Mutating a minibinder against Reichenbachiella RNA polymerase

The target was RNA polymerase from Reichenbachiella, possibly a single domain of it, with this sequence: MKTDQFVQRDIHKEIILRCQEGDRKAQSELYHLYAKAMYNICRRMVADDDEAKDILQDAFVDAFIQIKKLKDINFFSAWIKRITINKCLNAMRKRKIFALSLDEGEEVQEYVDAVSDQDLVQTEAAKIMQAIEHLAPGSRAVLNLFLFEGYDHKEIAQILNITEGASKSQYSKAKQKIRHIINLQNTTSYGNG

The starting minibinder was: MSKFERIFRRVAKEMGLGYLSEDEVMALYVEFFLVLPDADGKSDEELEQLAREFVEMKIKEGL

Co-folded model of the target and the binder:
């Protein structure tokens, strides 16, 4: 039913089918089509360029091993996204700080130092994006999965192996932390001034 | 990309903010959601209208 975009979608499906048959050239073509989008997911989740690149490679290796099990290739985009997220989480779970940040018992108070360095020229956009990077890893994961990847809290609970209530709590905590960081920046502007 | 983000980006582009960088659009989107209570319960049309109001406000403030 796709007049003008029919050729592009058929090319993607043809490439996916060739990957299911083990075609190495098709694997390279598929990687180039999706790597940037999957890298951006990794980078937001782990906040480290080199680790994000390593995770991306692992995710695609796993994807190509598992691609024969993908019964409906129309879901490839959602399928590769979930593999990528799971690889990010596996890497993050090896770090105790991630598990502790999901438990609510280990609040990280790194914002105060960042606020004191924020008197330099900075747009409102830059302040918000920096505030997200200063979230605890667990809160950042929940925020990213909800706000950018579009999962609901029931799905996030399954993805992170936490309760739905914990997912809602972490999301609310992330929003409140970002508001707090932004308000301190505004108060520093008005309060010193 | 979530449907919330797609709606917001479409609204921002329609209102003349297509020149914004990727980081600037993402930050505006996050800010929109920081002030938007109970996004889960809103229809697409309600989200679109709220996004238009938010973008209009930000344009008046000079972004």

All structures and changes in binding described here are computed predictions, not measurements.

Round 1 combined A27Q and L63F in the binder, and predicted binding was weaker. Ala27, on the binder's second helix, had rested against the target's Ala125, while Leu63, at the end of the chain, had no lasting contact. The variant could not be placed reliably on the target. Crowding by the longer glutamine is plausible, though the two mutations cannot be separated. The starting design was kept.

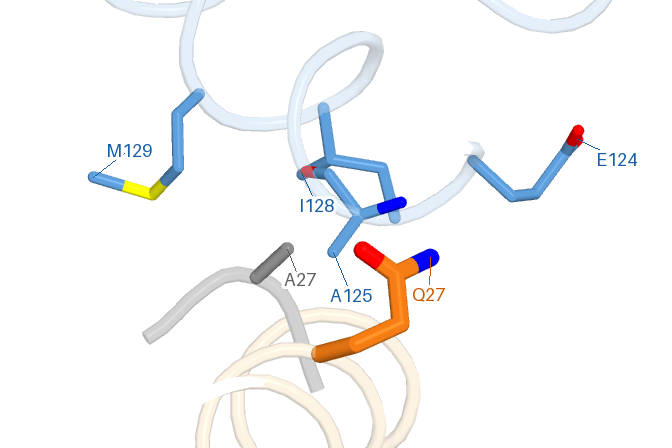
A27Q near the target's Glu124, Ala125, Ile128 and Met129, with the old side chain gray, the new one orange and target residues blue. The close-ups each come from a single predicted structure, whose polar contacts are dashed; the text follows the consensus of the predictions, so the two can differ.

Round 2 tried S2R, which was predicted to weaken binding. Ser2, in the binder's opening loop, had hydrogen-bonded to the backbone of the target's Leu147 and made a backbone-to-backbone bond with Phe148. Arginine lay against Phe148 and Glu149 and bonded to the Phe148 backbone, but the link to Leu147 was gone. A small hydroxyl probably suits this spot better than a long, charged chain.

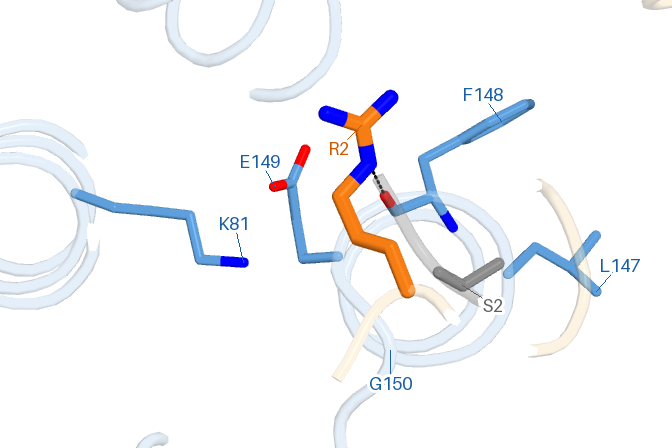
S2R beside the target's Leu147, Phe148 and Glu149.

In round 3, A27F and Y29S together made the modelled interaction much weaker. Tyr29, also on the second helix, had lain against the target's Leu147 and Phe148 and hydrogen-bonded to the Leu147 backbone. No dependable binding mode emerged. Either a bulky ring facing the target's Ala125 or the loss of the tyrosine could have been responsible.

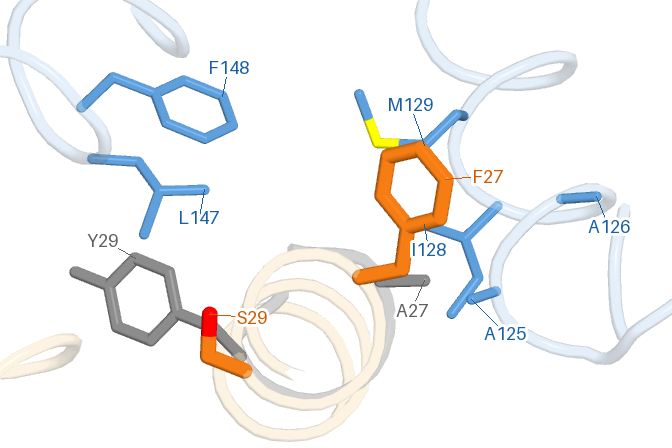
A27F and Y29S with the target's Ala125, Ile128, Leu147 and Phe148.

Round 4 paired A27M with D40N, and predicted binding was far weaker, again without a trustworthy placement. Asp40, in a binder loop, had only grazed the target's Phe146. That made the methionine, enlarging a side chain already touching the target, the likelier culprit, although removing the aspartate's charge may have contributed.

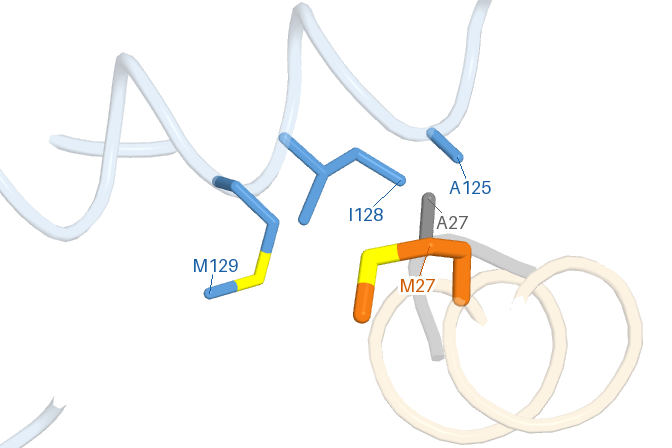
A27M facing the target's Ala125, Ile128 and Met129.

E31Y, in round 5, left predicted binding essentially unchanged. The binder's Glu31 had touched the target's Ile128 while sitting near the like charge of Glu124. Tyrosine removed that pairing, kept Ile128 and reached Ile182. This looked like favorable chemistry, and the contacts do not explain why it brought no gain. Glu31 stayed.

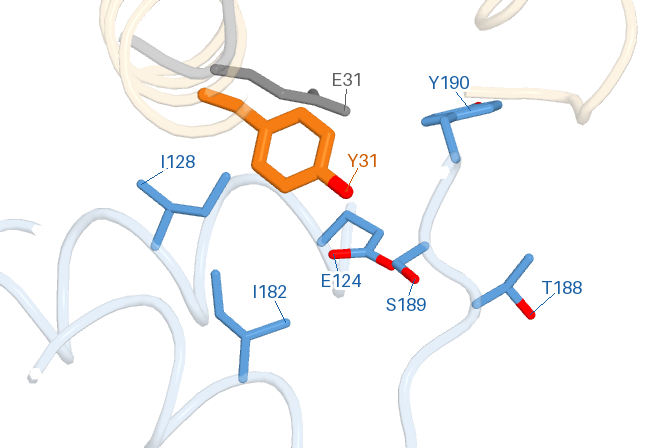
E31Y among the target's Glu124, Ile128 and Ile182.

Round 6 introduced E5D, E24K and L34R, a set expected to hurt binding. The binder's Glu5, on the first helix, and Glu24, on the second, had been marginal to the interface. Leu34 had nestled against the target's Lys175 and Ile178, with its backbone bonded to Arg179. An arginine there could be repelled by those basic residues, but with three mutations and no reliable model of the complex, that remains a guess.

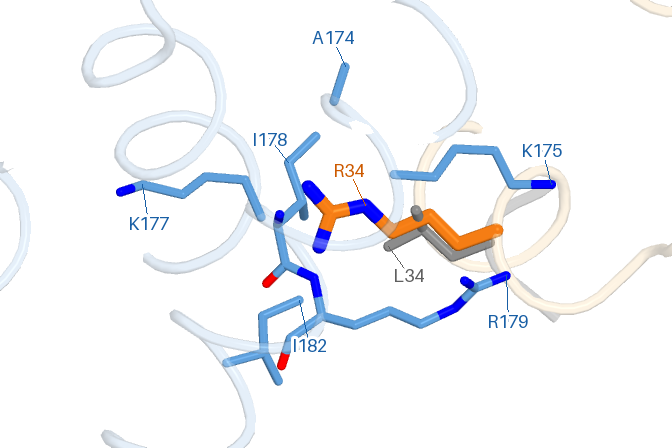
L34R, with the variant laid onto the earlier design's pose, near the target's Lys175, Ile178 and Arg179.

With V30I and F33P in round 7, the modelled interaction got weaker. The binder's Val30 had sat among the target's Ile128, Ile132, Leu147 and Phe148, and isoleucine retained only Ile128 and Phe148. Proline still touched Leu147 but lacked Phe33's backbone bond to Lys175. The binder's Tyr29 also lost its hold on Leu147, while Ala27 picked up Glu124. Proline cannot donate a backbone hydrogen bond and may have distorted the helix, though neither mutation was tested alone.

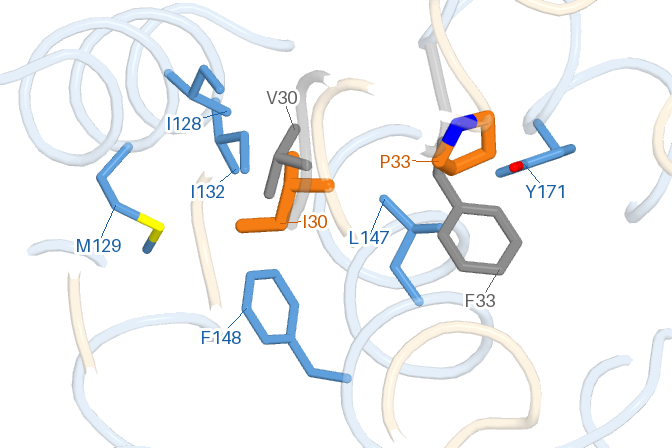
V30I and F33P against the target's Ile128, Ile132, Leu147 and Phe148.

Round 8 made the single mutation A27E, which was predicted to weaken binding sharply. The variant had no well-defined position on the target, and this time the loss could be assigned to residue 27. Alanine's methyl group had fitted against the target's Ala125. Glutamate was probably too large there, and its charge would be unwelcome near Glu124 and the hydrophobic Ile128 and Met129.

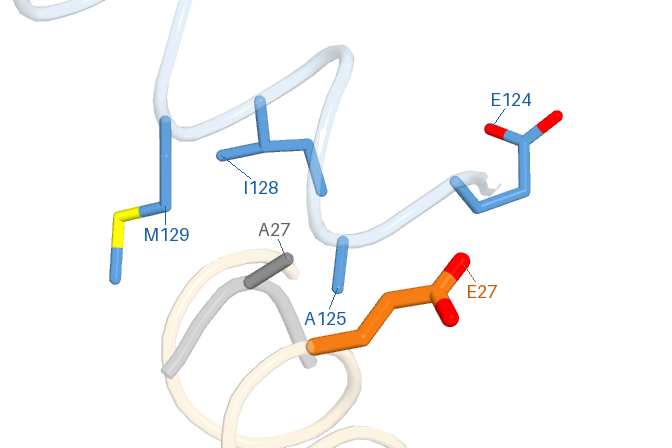
A27E near the target's Glu124, Ala125, Ile128 and Met129.

A27L and V30L followed in round 9, and predicted binding was much weaker. Both binder positions had been in direct contact with the target, and no convincing complex was obtained once they were enlarged. Both stayed nonpolar, so size or shape was the more likely problem, at either site or both.

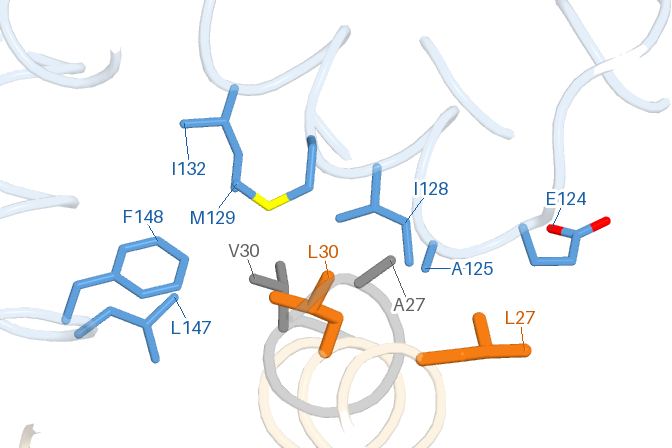
A27L and V30L with the target's Ala125, Ile128, Ile132, Leu147 and Phe148.

Round 10 tested A27S with L36N, and the pair was expected to hurt. Serine did preserve the contact with the target's Ala125, consistent with there being room for only a small residue. Asparagine gave up Leu36's faint contact with Lys175. The backbone of the binder's Pro37 gained a bond to Lys175, but Val30 lost Leu147, perhaps a sign of looser hydrophobic packing. The starting design remained the best design so far.

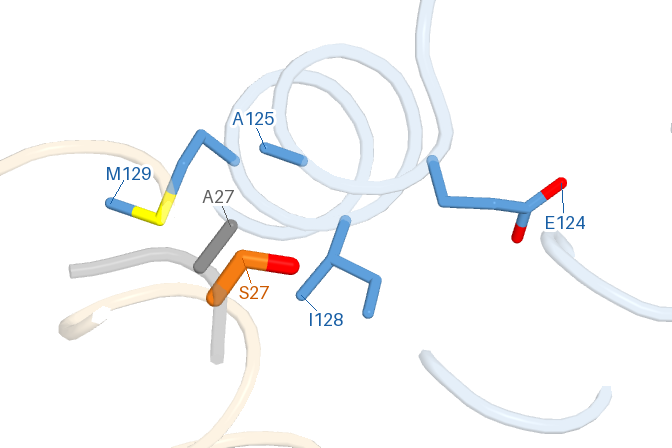
A27S beside the target's Glu124, Ala125, Ile128 and Met129.

In round 11, Y29V made predicted binding much stronger. Valine gave up the tyrosine's hydrogen bond and its packing with the target's Leu147 and Phe148, and only brushed Leu147. Meanwhile the binder's Phe4, on the first helix, came into contact with Leu147. The smaller residue may have let the binder settle differently, but the contacts hardly account for so large a gain. Y29V was carried forward.

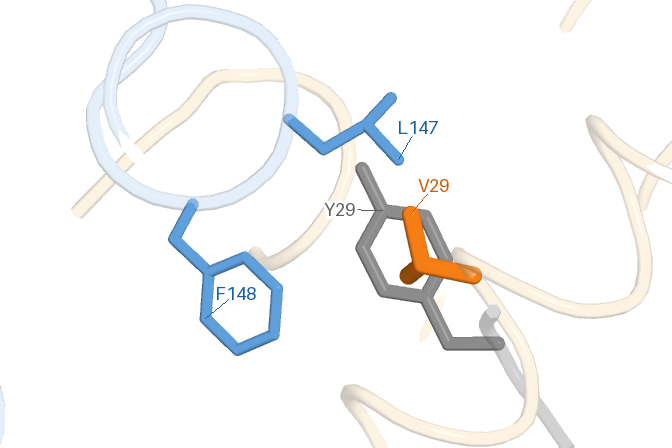
Y29V next to the target's Leu147 and Phe148.

Round 12 added F33I and P37F, which together were predicted to strengthen binding. Phe33 had touched the target's Leu147, and isoleucine reached Phe148 as well. Pro37 had merely skimmed Lys175 and Arg179, whereas phenylalanine lay against Leu143, Lys175, Ile178 and Arg179, with backbone bonds to Lys175 and Arg179. The long nonpolar stems of lysine and arginine can cradle a ring, which may explain the fit.

The binder also shifted. Its Val30 gained the target's Ala125 and Met129, its Glu31 now rested against Glu124 without the earlier charge conflict, and its Ala27 left Ala125 and Ile128. The new ring made the most conspicuous contacts, but the credit belongs to the pair, and both mutations were kept.

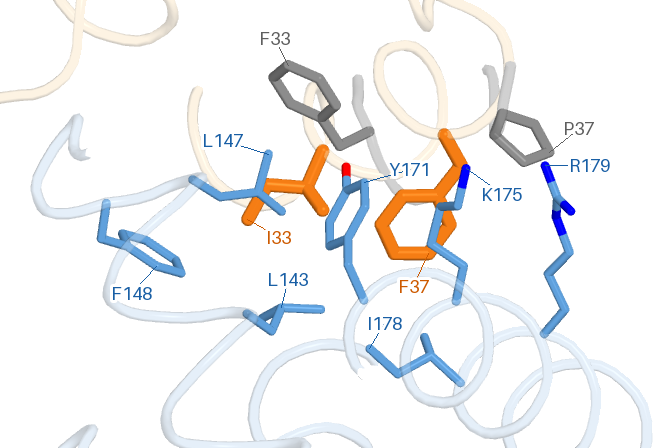
F33I and P37F, with the old binder laid onto the new pose, among the target's Leu143, Leu147, Phe148, Lys175, Ile178 and Arg179.

Round 13 brought R9K, V29Y and V30I, and the modelled interaction got stronger. Binder position 9, on the first helix, made no steady contact either way. Val29 had by now lost touch with the target, and the restored tyrosine bonded to the Leu147 backbone and leaned on Phe148. Ile30 kept valine's contacts with Ala125, Ile128 and Met129 and added Phe148. The binder's Asp23 gained a salt bridge to the target's Lys36, while Phe37 lost its backbone bond to Arg179.

Removing Tyr29 had been favorable earlier, and V30I had been part of an unfavorable pair, so their value probably depended on the pose and neighboring residues. All three mutations went into the best design so far.

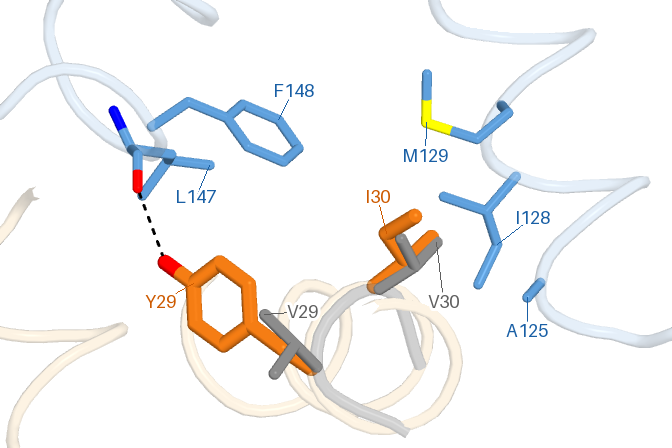
V29Y and V30I against the target's Ala125, Ile128, Met129, Leu147 and Phe148.

After S2L and I30F in round 14, predicted binding was weaker. Leucine touched the target's Phe148 and Glu149 but made none of Ser2's hydrogen bonds. Phe30 reached Ile132 at the expense of Ile128. The lost bonds echoed round 2, although the ring may also have fitted less well than isoleucine. Neither mutation was retained.

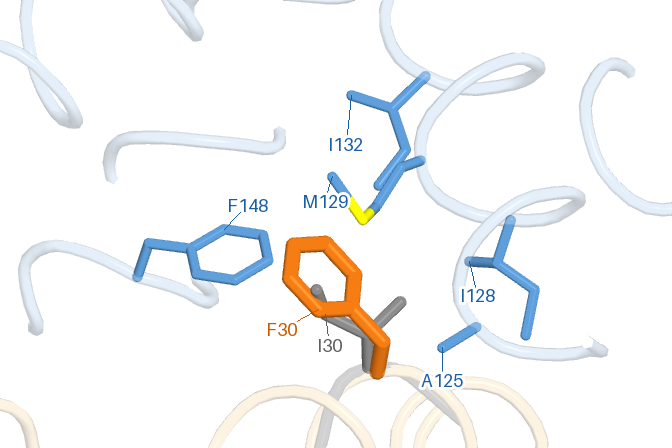
I30F among the target's Ala125, Ile128, Met129, Ile132 and Phe148.

Round 15 combined L36D and D38A, which were expected to hurt considerably. The binder's Asp38, late in the second helix, had formed a salt bridge with the target's Arg179, and alanine abolished it. Leu36 had lightly touched Leu147 and Tyr171, while aspartate only approached Arg179, apparently a poor substitute for the bridge. The binder's Ser2 also lost its backbone bond with Phe148, and Phe37 lost Leu143, suggesting disruption across the interface. Both mutations were dropped.

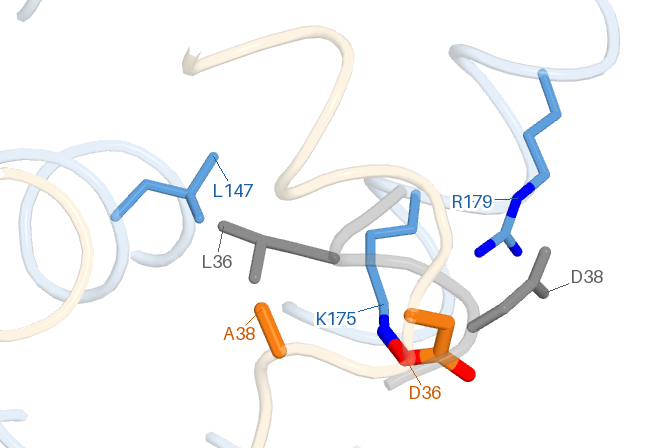
L36D and D38A near the target's Leu147, Lys175 and Arg179.

In round 16, S2A, Y29E and D38E were predicted to weaken binding greatly. Glu38 maintained the salt bridge to the target's Arg179. Ala2, however, kept only a contact with Phe148 and no hydrogen bonds, and Glu29 made no lasting contact. The binder's Phe4 lost Phe146, and Ile30 lost Phe148. The damage therefore seemed centered on the target's Phe146 to Phe148 stretch, though no single mutation could be blamed. This variant was also set aside.

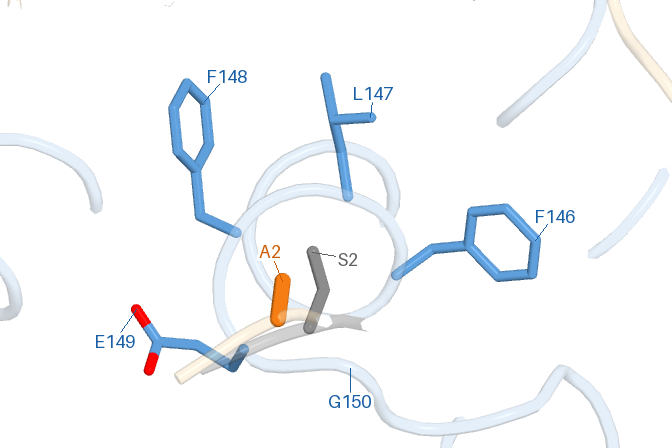
S2A beside the target's Phe146, Leu147 and Phe148.

The best design overall came from round 13 and differed from the start by R9K, V30I, F33I and P37F. Its predicted binding was far stronger than the starting design's, and its interface was modelled with confidence. Its sequence was: MSKFERIFKRVAKEMGLGYLSEDEVMALYIEFILVLFDADGKSDEELEQLAREFVEMKIKEGL

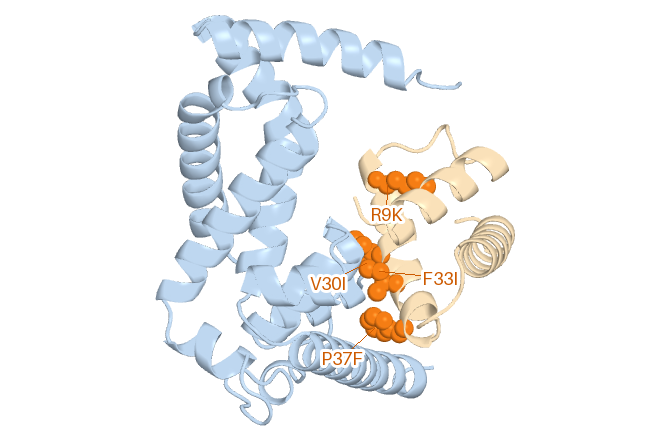
The whole final complex, with the target pale blue, the binder pale orange and the side chains that differ from the start as orange spheres.

For this target, the predictions favor a hydrophobic helical face with polar anchors at its edges. On the binder, that means branched nonpolar side chains at Ile30, against the target's Ala125, Ile128, Met129 and Phe148, at Ile33, against Leu147 and Phe148, and at Leu34, against Ile128. Aromatic rings suit position 37, among the target's Leu143, Lys175, Ile178 and Arg179, and position 4, beside Phe146 and Leu147. The favored anchors are Ser2 and, in the final pose, Tyr29, both bonding to the target's Leu147 backbone, along with acidic residues at 23, 38 and 40, paired with the target's Lys36, Arg179 and Lys175 respectively.

The predictions argue against replacing Ser2 or enlarging Ala27, although the latter was tested only before the pose shifted. With less certainty, since these mutations came in combinations, they also disfavor leucine or phenylalanine at 30, proline at 33, arginine at 34, serine or glutamate at 29, polar residues at 36 and loss of the negative charge at 38.